# Designing a minibinder for a DUF5340 domain-containing protein

How can a small helical protein grip both a helix and a loop? This site, on a DUF5340 domain-containing protein from Cyanophyceae, presents a leucine-rich helical face edged with charges, beside a loop offering aromatic rings and polar backbone groups. A binder must cover the greasy surfaces without stranding the polar ones.

Target sequence: MEPTPLPSHIHYELLLQLLERKTASAVGHQPLLQDQVQELIVTLRKALAQQKQLEESLQRANQSIDYCWSLNYPRP

Starting binder, 73 residues: SSPGMRVLMDLVEIMGEPKNMRKIVKQWPTLKEKRAFASDFFEILRVGLGVSKKEVEKATDAFMAKAEAFLNQ

Folding the sequences together gives this model.
Amino acid sequence: MEPTPLPSHIHYELLLQLLERKTASAVGHQPLLQDQVQELIVTLRKALAQQKQLEESLQRANQSIDYCWSLNYPRP
Amino acid sequence: SSPGMRVLMDLVEIMGEPKNMRKIVKQWPTLKEKRAFASDFFEILRVGLGVSKKEVEKATDAFMAKAEAFLNQ
């Protein structure tokens, strides 16, 4: 059985750092846009939490996970 | 430089910070794996950011320079 490819937690962390440190700063004193950026951050954190639950389910099903997948490797 | 390219370079700067690089080095131990990680991450974002494959390659090269500098400490 092939390992299940999933994003690394690092992928989520890097995107969250971009949003928190660059995007939130760039929108400045615009309360509506600040709210939208915050909602995006919350949504991304929820997605990571859902992935962690999927990871637990895969482990209970005795299925391995591959965080080191590559889109650039050829598939014959 | 396009707005999408600025986002890629912001990501390269974030990835180059010691706390992030330590995690990257741990999960992708070889230089080949680190390059694949960065190239794939930027390629996933490419269309949404409106950047070219050439711009993805440039960002990947910039990341690799930071990774090599980190490892040579």

All structures and effects here come from computation, not experiment. Each variant carries substitutions in the binder and is compared with the parent, the best design so far.

## Phe37Leu

Q: Is Phe37Leu predicted to be tolerated without loss of affinity?

A: No, much predicted affinity is lost. In the parent, this helix 3 ring rests against target His11. With leucine, no reliable complex emerges, suggesting that a smaller, branched side chain cannot replace the flat ring.

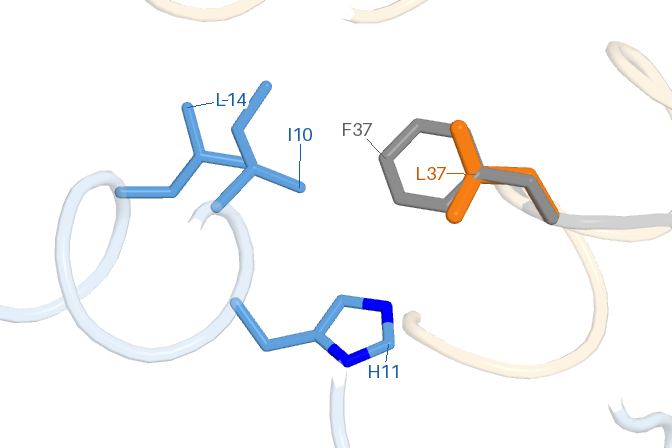
Phe37Leu near target Ile10, His11 and Leu14, with the old side chain gray, the new one orange and target residues blue. The close-ups each come from a single predicted structure, whose polar contacts are dashed; some don't hold up in repeat predictions, and the text doesn't count them.

## Ile44Gly

Q: For Ile44Gly, which way does predicted binding move?

A: Sharply upward, and this variant becomes the parent. Isoleucine in helix 3 lies against target Trp69 and Leu71, whereas glycine only grazes Trp69. Removing the bulk may let the loop settle differently: binder Asp40 now touches Trp69 and shifts a backbone hydrogen bond from Leu71 to it. Binder Glu13 also gains a salt bridge to target Lys22.

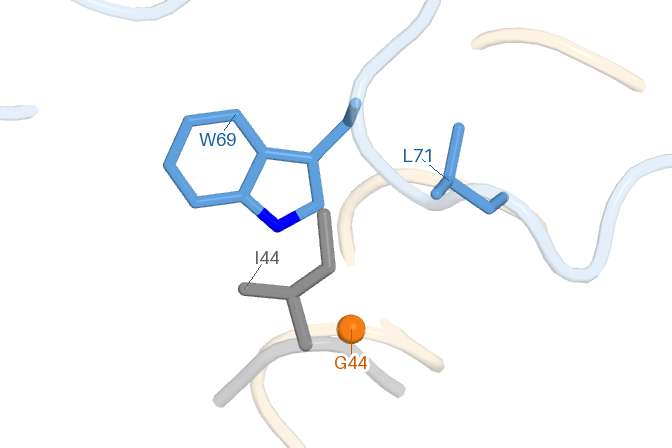
Ile44Gly beside target Trp69 and Leu71.

## Ala36Val + Phe41Met + Leu45Val

Q: Suppose Ala36Val + Phe41Met + Leu45Val were present. Would the binder be predicted to bind more poorly?

A: Yes, far more poorly. Binder Met41 keeps the ring's contacts with target His11 and Leu14 but loses Leu15 and Trp69. Binder Val45 scarcely reaches Trp69, which leucine covers, and neither residue at 36 makes steady contact. Thinner hydrophobic packing is a plausible cause, though no single substitution can be blamed.

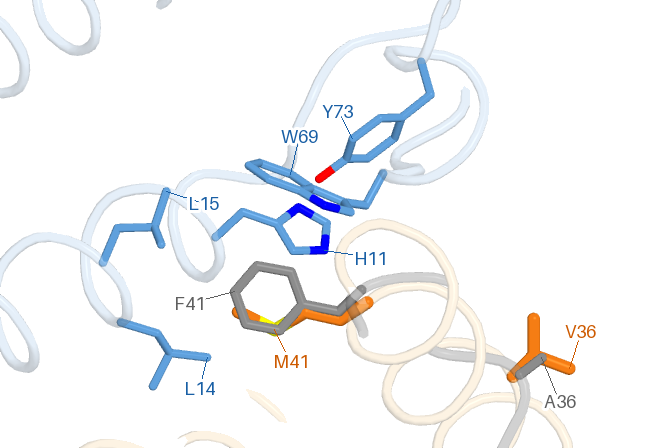
Phe41Met and Ala36Val with target His11, Leu14, Leu15, Trp69 and Tyr73.

## Lys23Leu

Q: Estimate whether Lys23Leu improves, impairs or maintains modelled binding.

A: It likely impairs binding severely. This helix 2 lysine lays its carbon chain on target Ile10 and pairs its charge with target Glu13. Leucine retains only the packing, so the missing salt bridge probably matters.

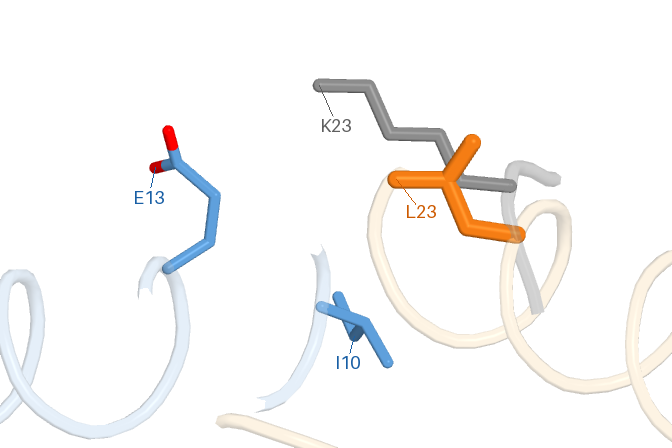
Lys23Leu beside target Ile10 and Glu13.

## Glu17Ile

Q: Is Glu17Ile tolerated without loss of computed affinity?

A: No, computed affinity falls steeply. The parent's glutamate, in the loop after helix 1, forms a salt bridge with target Arg21. Isoleucine cannot pair with that charge, which may explain why the variant finds no dependable placement.

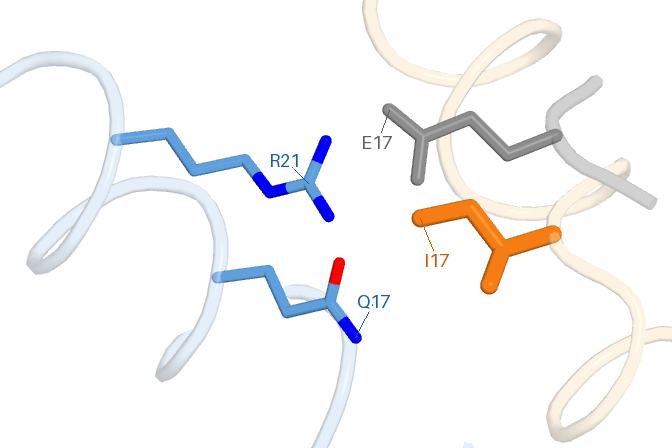
Glu17Ile near target Gln17 and Arg21.

## Val7Thr + Ala36Tyr + Glu43Asp

Q: For Val7Thr + Ala36Tyr + Glu43Asp, indicate the direction of any predicted change in binding.

A: Upward: predicted binding improves, and this variant becomes the parent. Two helix 3 positions that lacked steady contact now engage the target's loop. Binder Tyr36 spreads across Tyr73, Pro74, Arg75 and Pro76, while binder Asp43 hydrogen-bonds to Asn72 and touches Tyr73. Binder Thr7, like valine, merely brushes target Leu18. This variant alone cannot apportion the credit.

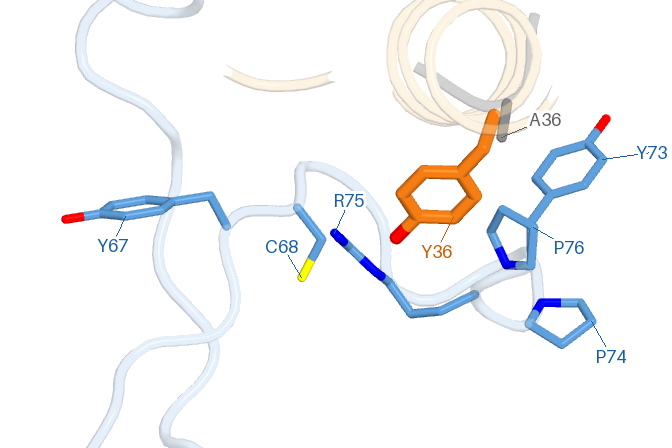
Ala36Tyr with target Tyr67, Cys68 and Tyr73 through Pro76.

## Ile24Val + Asp43Phe + Gly44Lys

Q: Suppose Ile24Val + Asp43Phe + Gly44Lys were present. Would predicted binding be poorer?

A: Yes, much poorer, with no convincing complex. Phenylalanine cannot make binder Asp43's hydrogen bond to target Asn72, and lysine may crowd the loop at 44. Binder Ile24 only skims target Ile10. The three effects cannot be separated.

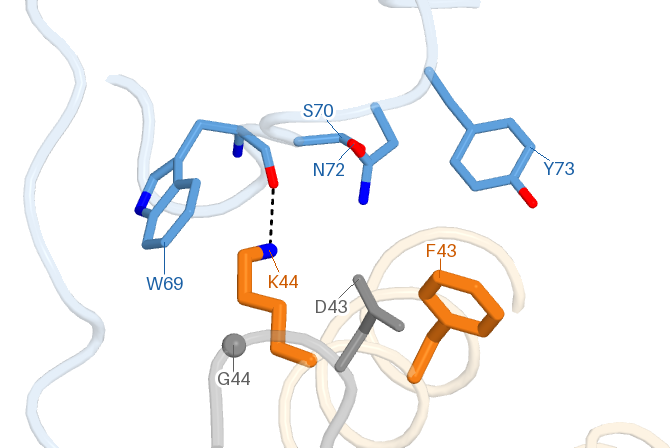
Gly44Lys and Asp43Phe with target Trp69, Ser70, Asn72 and Tyr73.

## Ser39Asn

Q: Estimate the effect of Ser39Asn on modelled binding.

A: It likely maintains binding, and the parent stays. Both small polar residues lean on target Tyr73 from helix 3. Binder Asp40 loses its hydrogen bond to the target's Leu71 backbone, at little apparent cost.

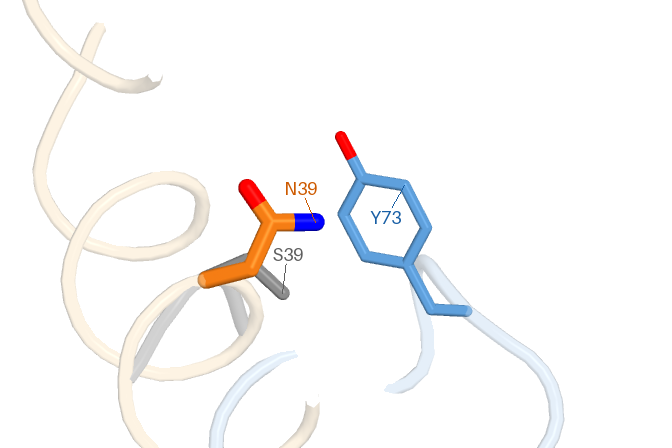
Ser39Asn beside target Tyr73.

## Asp43Asn

Q: Is Asp43Asn expected to be tolerated without loss of affinity?

A: No, predicted affinity drops. Asparagine still touches target Tyr73 but hydrogen-bonds to it instead of Asn72. Binder Asp40 also loses bonds to target Ser70 and Leu71, suggesting that aspartate at 43 helps organize the neighbouring polar network.

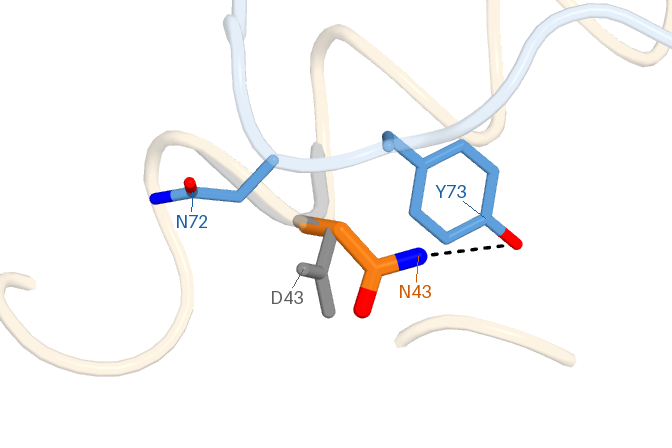
Asp43Asn beside target Asn72 and Tyr73.

## Asn20Ser

Q: For Asn20Ser, which way does computed binding move?

A: Steeply downward. This helix 2 asparagine contacts target Ile10 and Leu14 and hydrogen-bonds to Gln17. Serine is probably too short to do both jobs, and the variant cannot be placed reliably.

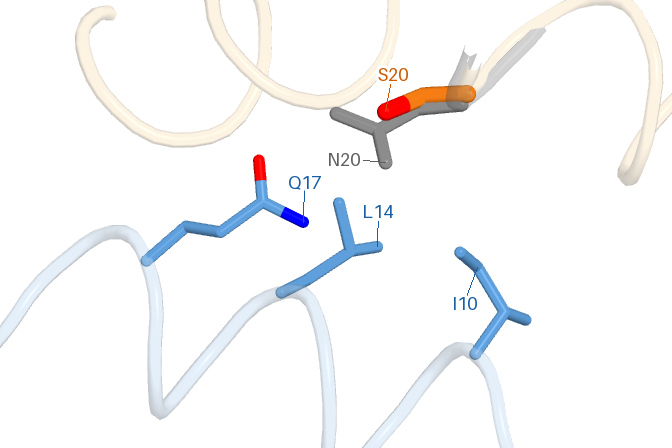
Asn20Ser, laid onto the parent's pose, with target Ile10, Leu14 and Gln17.

## Gln27Tyr + Trp28Leu + Phe41Ala

Q: Suppose Gln27Tyr + Trp28Leu + Phe41Ala were present. Would the modelled binder be poorer?

A: Yes, far poorer, with no trustworthy binding arrangement. In the parent, Gln27 hydrogen-bonds to target Ser8, Trp28 covers target Ser8 and Ile10, and Phe41 sits among target His11, Leu14, Leu15 and Trp69. Losing two rings plausibly removes much packing, but individual costs are unknown.

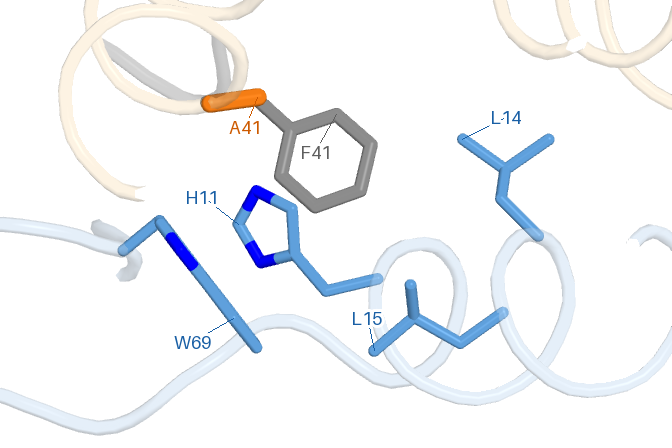
Phe41Ala, laid onto the parent's pose, with target His11, Leu14, Leu15 and Trp69.

## Gln27Met

Q: Estimate whether Gln27Met improves, impairs or maintains predicted binding.

A: It likely impairs binding greatly, leaving the complex uncertain. This helix 2 glutamine touches target Tyr67 and hydrogen-bonds to Ser8. Methionine has similar length but no amide, pointing to the hydrogen bond as important.

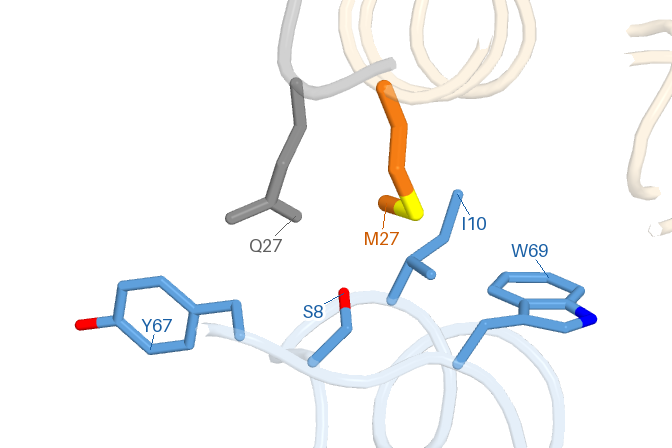
Gln27Met with target Ser8, Ile10, Tyr67 and Trp69.

## Asp10Glu + Asp40Asn + Phe41Ile

Q: Is Asp10Glu + Asp40Asn + Phe41Ile tolerated without loss of predicted affinity?

A: No, the predicted loss is large, and no clear complex forms. The parent's Asp10 touches target Lys22, and its Asp40 hydrogen-bonds along target Trp69, Ser70 and Leu71. Isoleucine may fill the space of binder Phe41 poorly, but it is not tested alone.

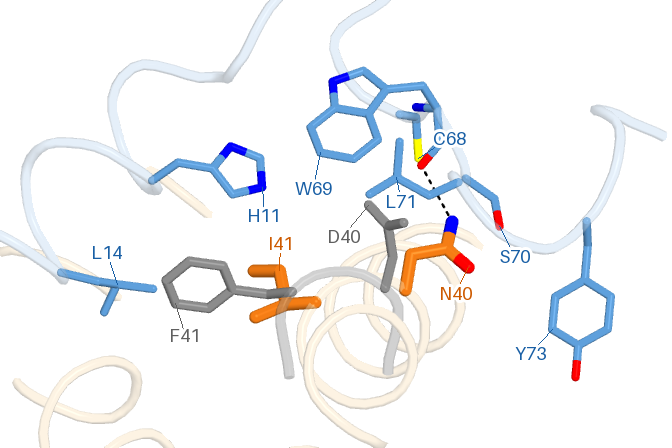
Asp40Asn and Phe41Ile with target His11, Leu14, Cys68 through Leu71, and Tyr73.

## Tyr36Ser

Q: For Tyr36Ser, indicate the direction of any computed change in binding.

A: Strongly downward. Serine loses all the ring's contacts with target Tyr73 through Pro76, and binder Ser39 also leaves Tyr73. This lone substitution supports a major role for the tyrosine, whose broad face suits aromatic and proline rings.

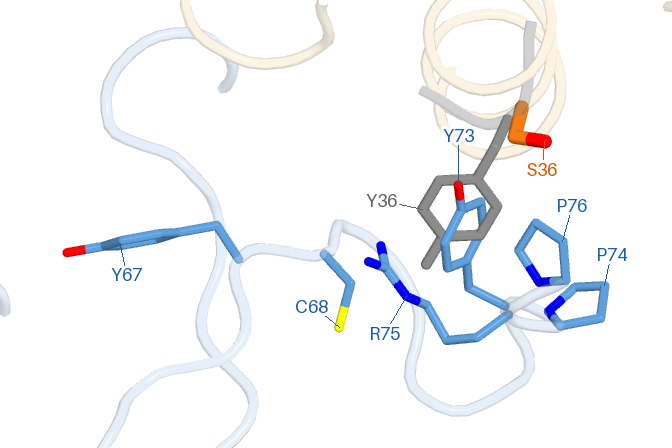
Tyr36Ser with target Tyr67, Cys68 and Tyr73 through Pro76.

## Asp40Asn

Q: Suppose Asp40Asn alone were present. Would predicted binding be poorer?

A: No, about as good as before, and the parent stays. Asparagine keeps hydrogen bonds to the target backbone at Trp69 and Ser70, exchanging Leu71 for Tyr73, although binder Asp43 releases target Asn72. Hydrogen bonding seems to matter more than charge at 40. The earlier triple variant's loss therefore probably involves Asp10Glu or Phe41Ile.

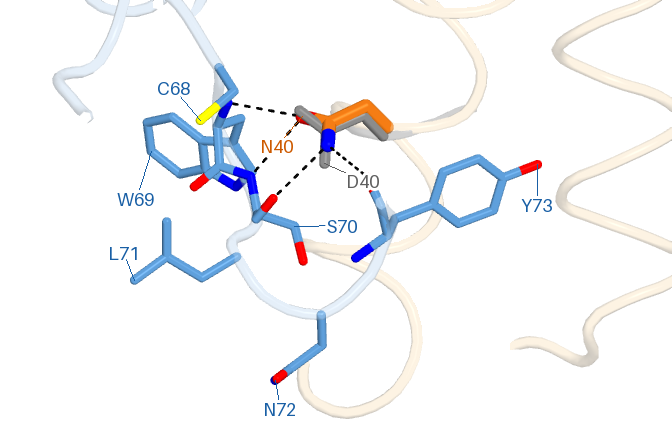
Asp40Asn with target Cys68 through Tyr73.

## Asp40Asn + Asp43Glu + Gly44Asn

Q: Estimate the effect of Asp40Asn + Asp43Glu + Gly44Asn on computed binding.

A: It likely impairs binding heavily, and no credible placement appears. Since Asp40Asn alone is tolerated, suspicion falls on the longer acid at 43, the added bulk at 44, or their combination against the target's loop.

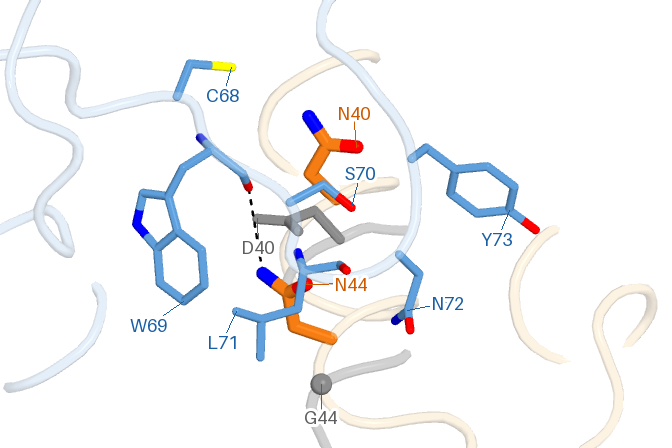
Asp40Asn and Gly44Asn with target Cys68 through Tyr73.

## Ile14Met + Ser39Leu + Leu45Lys

Q: Is Ile14Met + Ser39Leu + Leu45Lys tolerated without loss of modelled affinity?

A: No, modelled affinity falls sharply. Binder Met14 adds target Leu14 to its contacts with Gln17 and Leu18, but binder Leu11 loses both leucines. Binder Leu39 still touches target Tyr73, while binder Lys45 abandons target Trp69. Either packing loss could contribute.

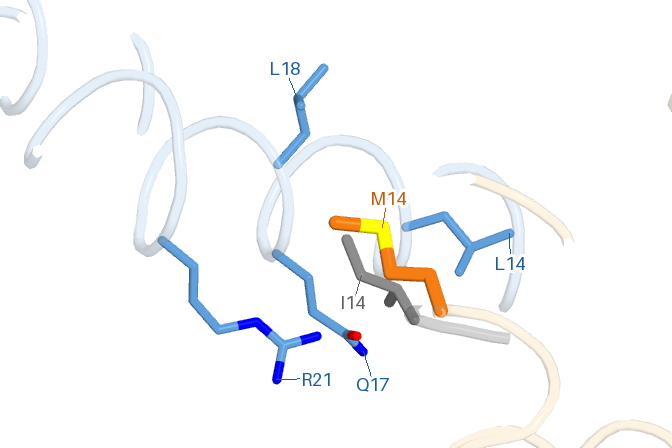
Ile14Met with target Leu14, Gln17, Leu18 and Arg21.

## Asp10Trp + Gln27Leu + Ser39Trp

Q: For Asp10Trp + Gln27Leu + Ser39Trp, which way does predicted binding move?

A: Far downward, with no reliable complex. Leucine, like methionine, cannot make binder Gln27's hydrogen bond to target Ser8. The tryptophans may also crowd target Lys22 and Tyr73, though their effects are not isolated.

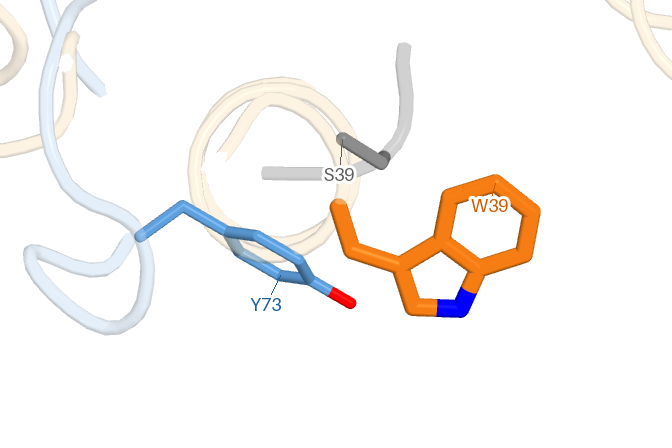
Ser39Trp, laid onto the parent's pose, beside target Tyr73.

## The resulting design

The best design carries Val7Thr + Ala36Tyr + Glu43Asp + Ile44Gly. It is predicted to bind far better than the starting binder, with a confidently modelled interface.

Final sequence: SSPGMRTLMDLVEIMGEPKNMRKIVKQWPTLKEKRYFASDFFDGLRVGLGVSKKEVEKATDAFMAKAEAFLNQ

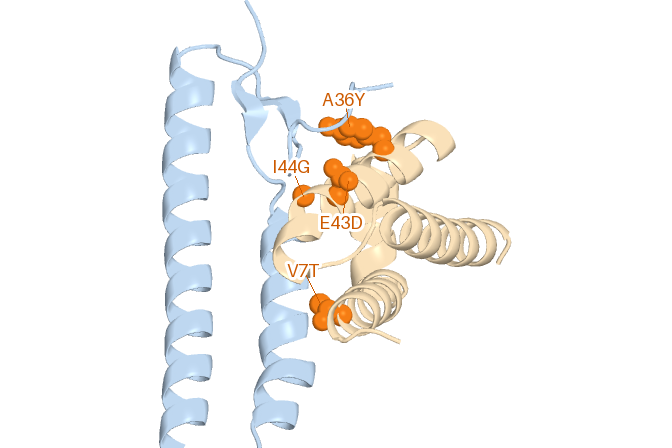
The whole final complex, with the target pale blue, the binder pale orange and side chains that differ from the start as orange spheres.

## What this target wants

Along the target's helix, the predictions favor hydrophobic packing bordered by matched polar groups. Binder Phe37 covers target Ile10 and His11, and binder Phe41 appears to suit the patch bridging helix and loop, though it is only changed in combination. Binder Leu11, Ile14, Trp28 and Leu45 supply further packing. At the edges, keep binder Glu17 opposite target Arg21, binder Lys23 opposite target Glu13, and the binder's amides at 20 and 27 for target Gln17 and Ser8.

Against the target's loop, the predictions favor tyrosine at binder position 36, serine or asparagine at 39, aspartate or asparagine at 40, aspartate at 43 and glycine at 44. They argue against shrinking the interface aromatics, replacing polar partners with hydrophobic residues, and putting bulk at 44.